# Reshaping a Minibinder for a UPF0033 Domain, Change by Change

Target, a UPF0033 domain-containing protein from unclassified Candidatus Rokubacteria: MAVLFRKKGEGWFLLNVCGCSPPAQFFAKSVLTRMRDGNILEVVSDNPCCAESIVGMCEARGDEILEQDRRQGMYRFKIRKLDLQRAA

Starting binder, a 91-residue minibinder: QLNIKSFKSFVQLIIEIFIRILQLFIDVDDDDDDDLEIILEAFESDDGAPYVRFTTNKGTYTFKLSGEEDIEKMLEYVRKNYKEFKKDFNN

Co-folded model of the target and the binder:
Amino acid sequence: MAVLFRKKGEGWFLLNVCGCSPPAQFFAKSVLTRMRDGNILEVVSDNPCCAESIVGMCEARGDEILEQDRRQGMYRFKIRKLDLQRAA
Amino acid sequence: QLNIKSFKSFVQLIIEIFIRILQLFIDVDDDDDDDLEIILEAFESDDGAPYVRFTTNKGTYTFKLSGEEDIEKMLEYVRKNYKEFKKDFNN
């Protein structure tokens, strides 16, 4: 099981959660809480159950999913952290 | 079978470690360091002992989970090694 968190560039972060471990949404929520509004988080996971949980987390928090794809058992989300003044 | 019985508490430990490491960055709301990288790994050594490895661009820290869950000792070690990263940001 491994969790990688990395800055890819200014306001752009990567979170990769691999293994049969807990849903990536717990790690993603923690990172998004500490990010600035408008910053980008990419989440990559090999757990299909995490895909639905990431979408639900973003809807509950009010973050925007910019991209979502799936290849060979890997699930990728590109998430923009939105202004905390939004409802959600 | 370490993976079966300790899997849930092991996973909770990893989540807690990750959150606590991120909290070290909560005092740094403007981190422009392009080399920021955190890798947290949970693995089993050849003798079956569970380990956690924390890797940054400043170093690698490995902790054996020997049945005593001493998160505070691990976090204290990480905090000491993170001072090189945080000396511009500590109050």

The binder met the target with two elements. Its first helix lay over target helix residues such as F26, F27, S30, V31 and R34. Its first strand, from L36 to A42, paired backbone to backbone with the target strand that begins at M1, and an acidic loop joined the two. The target's surface here was both greasy (V3, F5, F13, L15, F27) and basic (R6, K7, K8, R34, R36).

Every structure described here, and every rise, fall or tie in binding, was computed and not measured. Each variant was built on the best design so far and compared with it.

## I26->V

If I26->V was engineered into this binder, the target was predicted to find it an unchanged partner. The best design so far stayed as it was. Residue 26 sits on the binder's first helix, and neither the isoleucine nor the valine made a steady contact with the target. A slightly smaller greasy side chain that touches nothing would be expected to matter little.

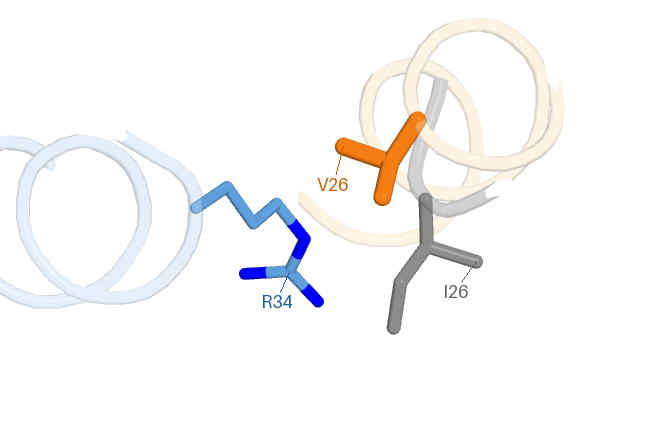
I26->V on the binder's helix, near target residue R34, with the old side chain in gray, the new one in orange and the target in blue. Dashes in these pictures mark polar contacts in a single prediction; some don't hold up in repeat predictions, and the text doesn't count them.

## F18->W

In the F18->W variant, the interaction with the target was predicted to be preserved, and the change was not carried forward. F18, on the helix, lay against the target's V3, F5, F27 and V31. W18 kept the first three, exchanged V31 for L15 and added an H-bond to S30. Both side chains are large and aromatic, which may be why the swap came out even. The extra H-bond brought no predicted benefit.

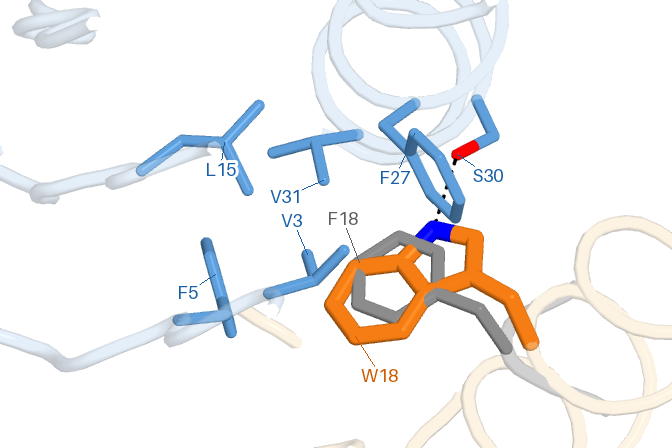
F18->W, with target residues V3, F5, L15, F27, S30 and V31.

## D30->R, E37->N and L40->F

For the variant with D30->R, E37->N and L40->F, the result was a predicted affinity loss, and the best design so far was kept. Beforehand, D30 at the end of the helix had no steady partner, E37 on the strand rested against the target's R6, and L40 paired through its backbone with V3. The new side chains could not be placed with confidence, so their contacts cannot be described. One possible reason is charge: two acidic residues facing a basic surface were replaced, one by a neutral residue and one by a positive one. The three changes came together, so none can be blamed alone.

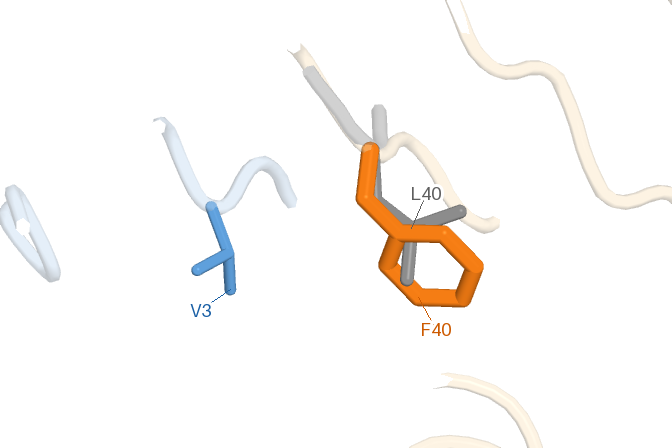
L40->F on the binder's strand, beside target residue V3.

## D29->F

If D29->F was engineered into this binder, the target was predicted to find it a tighter partner, and F29 was carried forward. D29, near the end of the helix, had only grazed the target's R36. F29 reached F5, F13, V31, R34 and M35. Nearby, Q23 gained an H-bond to R34, and V28 gained a backbone H-bond to K7 as well as contact with its side chain. The likely reason is that a large aromatic side chain suits this mostly greasy pocket better than a small charged one.

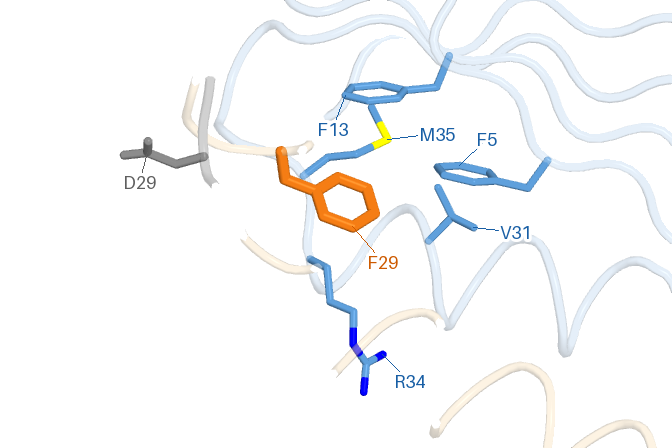
D29->F, with target residues F5, F13, V31, R34 and M35.

## I14->V, I15->N and L40->Q

In the variant with I14->V, I15->N and L40->Q, the interaction with the target was predicted to be weakened, and none of the three was kept. On the helix, I14 had brushed F27, while V14 met M1. I15 had lain against F26 and F27, but N15 touched only P23. On the strand, Q40 kept the backbone pairing with V3. The binder also shifted: F18 lost F5 and V31, although I19 gained F27. Polar asparagine in place of a greasy side chain beside two phenylalanines may have contributed, but the variant does not separate the three changes.

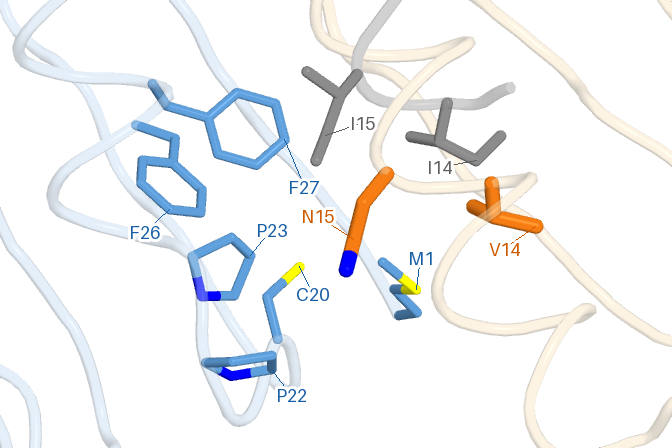
I14->V and I15->N on the helix, with target residues M1, C20, P22, P23, F26 and F27.

## Q23->E

Variant Q23->E gave predicted affinity parity, so Q23 remained. This helix residue faces the target's R34. The glutamine made an H-bond to it, and the glutamate made a salt bridge with it. One polar partnership replaced another, which may explain the tie.

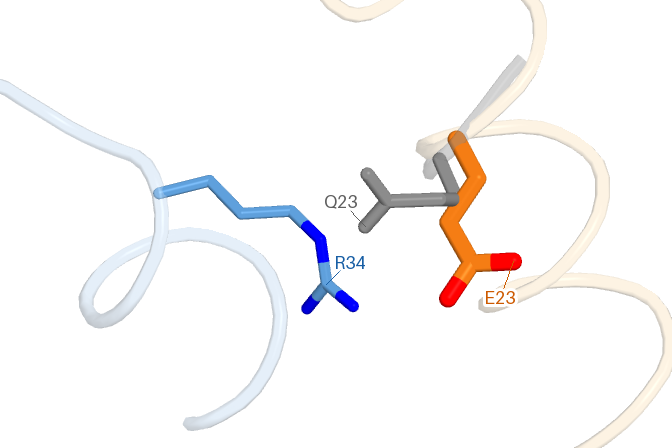
Q23->E, facing target residue R34.

## I15->Q

If I15->Q was engineered into this binder, the target was predicted to find it a looser partner, and I15 was retained. Like the isoleucine, Q15 lay against F26 and F27, so its own contacts do not account for the loss. Around it, F18 gave up F5 and V31, while I19 and L22 gained F27. A polar side chain may simply be a poorer match for these aromatic neighbors.

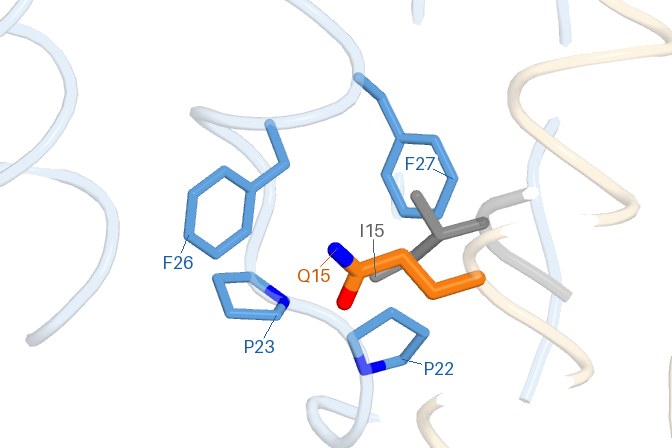
I15->Q, with target residues P22, P23, F26 and F27.

## I26->V, D32->S and L36->F

In the variant with I26->V, D32->S and L36->F, the interaction with the target was predicted to be strengthened, and all three changes were carried forward. I26 had touched R34; V26 touched F5, F13 and M35 as well. In the loop, D32 had sat near the target's E10, a like charge, whereas S32 formed a backbone H-bond to K7. At the start of the strand, residue 36 kept its backbone pairing with K7, and the new phenylalanine also covered F5, R6, K7 and F13. The added aromatic surface is a plausible source of the gain, but the changes were not tested apart here. I26->V alone had been neutral in the starting design.

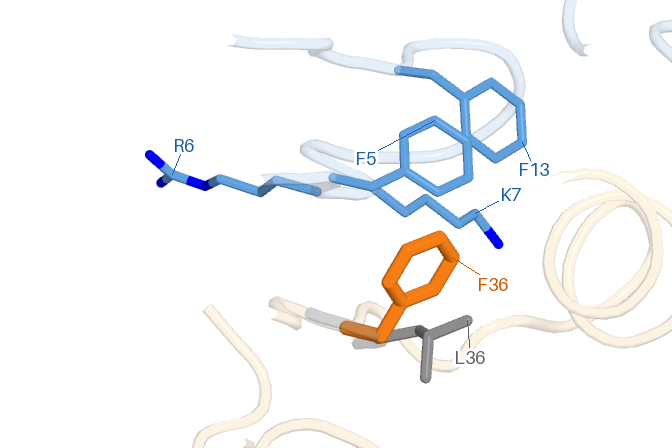
L36->F at the start of the binder's strand, with target residues F5, R6, K7 and F13.

## F25->Y

Variant F25->Y gave a predicted affinity loss, and F25 stayed. On the helix, F25 had lain against the target's F5; Y25 had no steady contact. The binder shifted too, with F18 regaining F5 and V31 but losing M1, and L22 losing L15. Tyrosine differs from phenylalanine by one polar hydroxyl, which may fit poorly in this greasy spot.

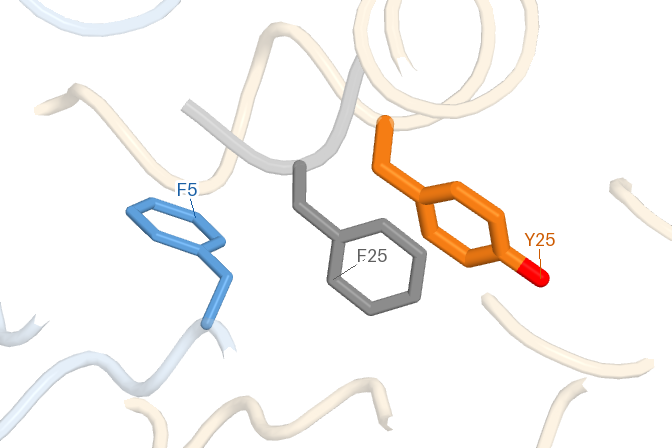
F25->Y, near target residue F5.

## L40->I

If L40->I was engineered into this binder, the target was predicted to find it a tighter partner, and I40 was carried forward. Both residues paired through the backbone with V3 on the target strand. Elsewhere, D30 lost an H-bond to N39, and I39 lost its contact with L4. The contacts therefore do not explain the gain.

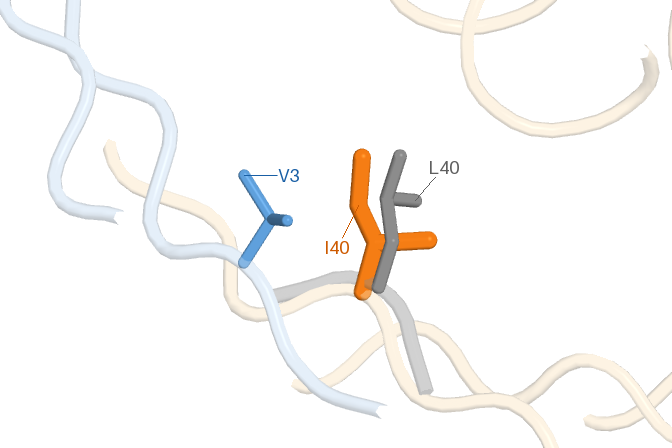
L40->I on the binder's strand, beside target residue V3.

## D34->V

In the D34->V variant, the interaction with the target was predicted to be weakened, and D34 was kept. This loop residue held K7 through a backbone H-bond, which survived the change. F29, however, lost its own backbone H-bond to K7, and V26 lost F13. D35 gained a salt bridge with K7, which was evidently not enough to compensate. Removing a negative charge beside a basic stretch of the target may be the reason.

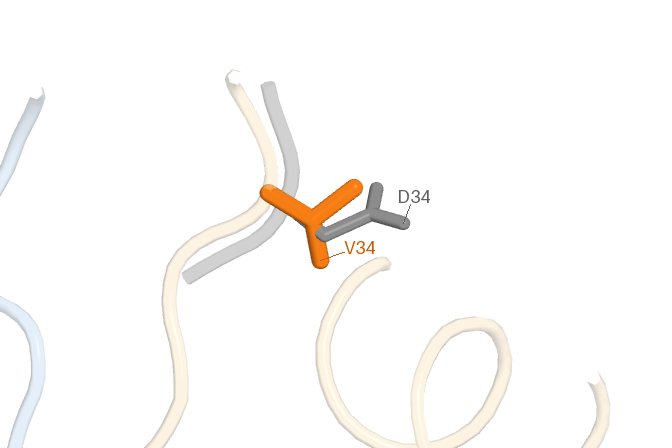
D34->V in the binder's loop, with no target residue close enough to be drawn.

## I15->Q, F18->I and D35->K

The variant with I15->Q, F18->I and D35->K came out at predicted affinity parity, and the best design so far was unchanged. Q15 touched P23 and F27 more lightly than I15 had. I18 kept all of F18's partners: M1, V3 and F27. In the loop, D35 had rested against K7, while K35 lay against K8 and G9. The broadly similar contacts fit a tie, though small opposing effects could also be hidden in it.

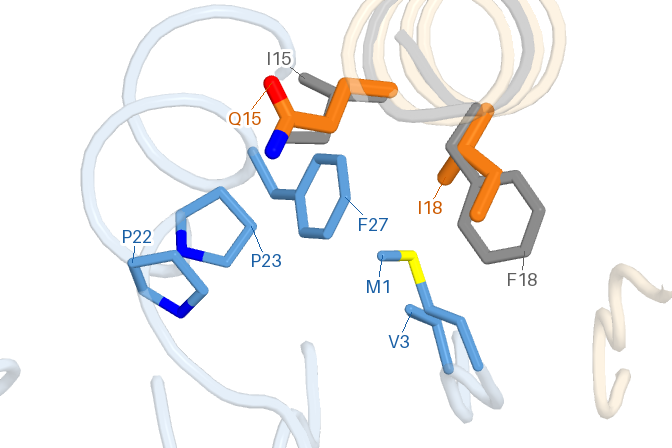
I15->Q and F18->I on the helix, with target residues M1, V3, P22, P23 and F27.

## D35->K

If D35->K was engineered into this binder, the target was predicted to find it an unchanged partner, and D35 remained. Tested alone, the lysine again left K7 for K8 and G9. Placing a positive charge beside a basic stretch might have been expected to cost something, and the contacts do not show why it did not.

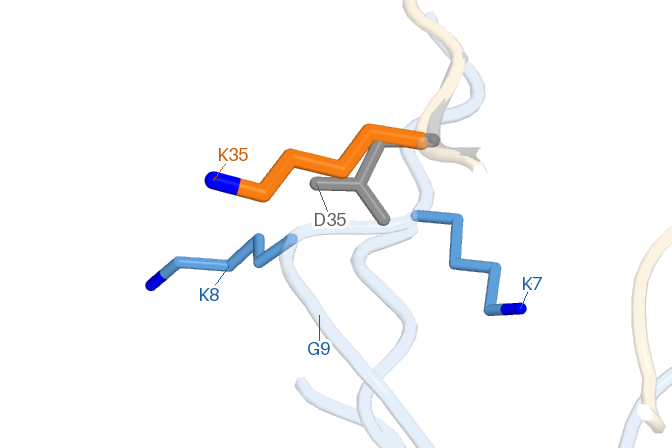
D35->K in the binder's loop, with target residues K7, K8 and G9.

## I15->Q, on the newer background

In this I15->Q variant, the interaction with the target was predicted to be preserved, and I15 was kept. Q15 held P23 and F27 and added F26. The same change had been predicted to weaken the earlier design, which lacked V26, S32, F36 and I40. The cost of a polar residue here thus seemed to depend on its surroundings.

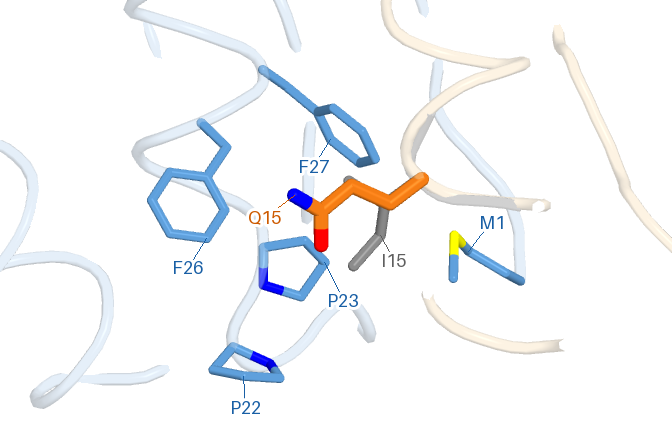
I15->Q on the newer background, with target residues M1, P22, P23, F26 and F27.

## I14->A, D34->V and D35->K

The variant with I14->A, D34->V and D35->K gave a predicted affinity loss and was set aside. A14 made only slight contact with M1, V34 kept its backbone H-bond to K7, and K35 lay against K8. F29 again lost its backbone H-bond to K7, as it had with D34->V alone. Since D35->K alone was neutral and D34->V alone was harmful, the missing charge at 34 may account for much of the loss. I14->A was never isolated.

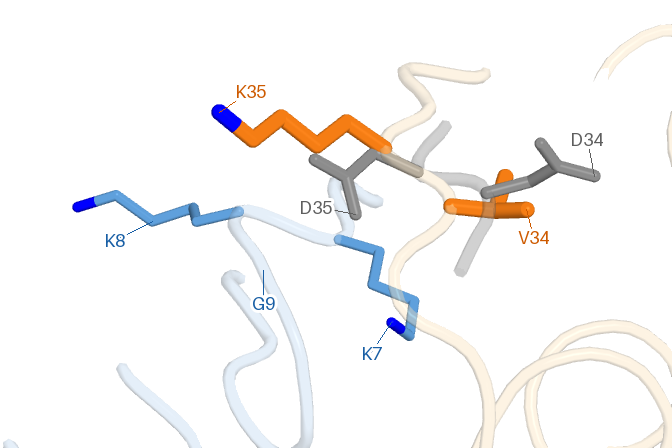
D34->V and D35->K in the binder's loop, with target residues K7, K8 and G9.

## D30->Y

If D30->Y was engineered into this binder, the target was predicted to find it a far looser partner, and D30 was kept. D30 had formed a salt bridge with R36. Y30 gained contacts with F13 and M35, H-bonds to N39 and to the backbone of R36, and a backbone H-bond of its own to K7. Yet V26 lost F13 and M35, and D34 lost its backbone H-bond to K7. Losing the negative charge opposite R36 is a likely part of the reason, though perhaps not all of so large a drop.

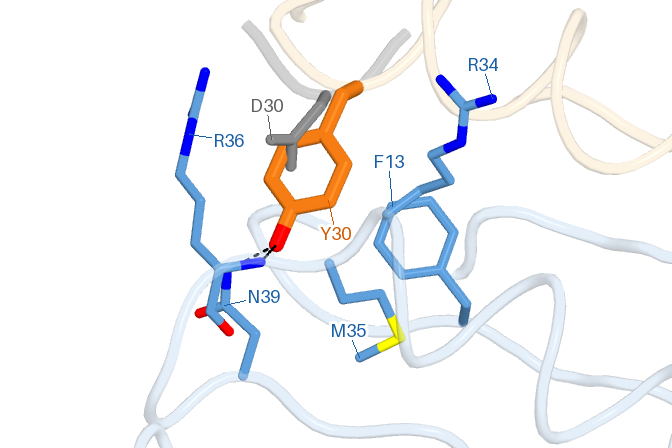
D30->Y, with target residues F13, R34, M35, R36 and N39.

## The best design

The overall best was the variant completed by L40->I. It carried I26->V, D29->F, D32->S, L36->F and L40->I, and was predicted to bind far better than the starting design.

Final binder: QLNIKSFKSFVQLIIEIFIRILQLFVDVFDDSDDDFEIIIEAFESDDGAPYVRFTTNKGTYTFKLSGEEDIEKMLEYVRKNYKEFKKDFNN

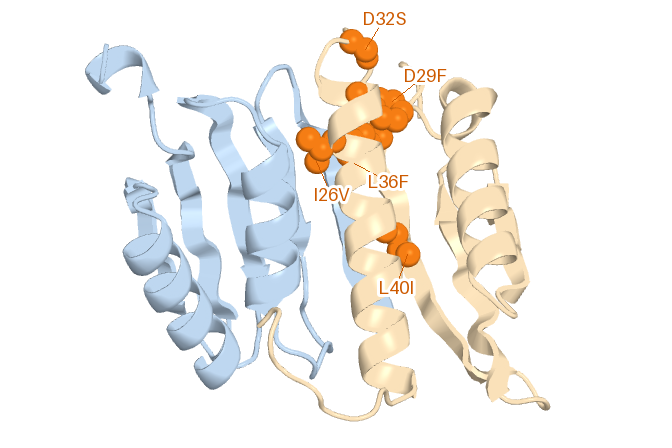
The whole final complex, with the target in pale blue, the binder in pale orange and the changed side chains as orange spheres.

## What this target wants from a binder

The predictions favor a strand that pairs with the target's first strand, with binder residues 36, 38, 40 and 42 meeting K7, F5, V3 and M1 through their backbones. Isoleucine did best at 40; phenylalanine and glutamine appeared there only in losing groups.

Around F5 and F13, they favor greasy and aromatic side chains. F29 has the clearest support, having been tested alone. F25 should not become tyrosine. F36 and V26 look well suited, but their gain was shared with S32. Position 18 accepted tryptophan alone and isoleucine within a neutral group. At 15, isoleucine is the safer choice, since glutamine was harmful in one background and neutral in another.

Facing the basic residues, the predictions favor aspartate at 30 and 34. E37, which forms a salt bridge with R6 in the final model, is worth keeping, though it was replaced only within a losing group. Charge is not a universal rule: 35 tolerated lysine, and 23 took glutamine or glutamate equally well.

Above all, avoid trading a well-placed acid for sheer contact. Y30 touched more of the target than D30 did, and was still predicted to be far worse.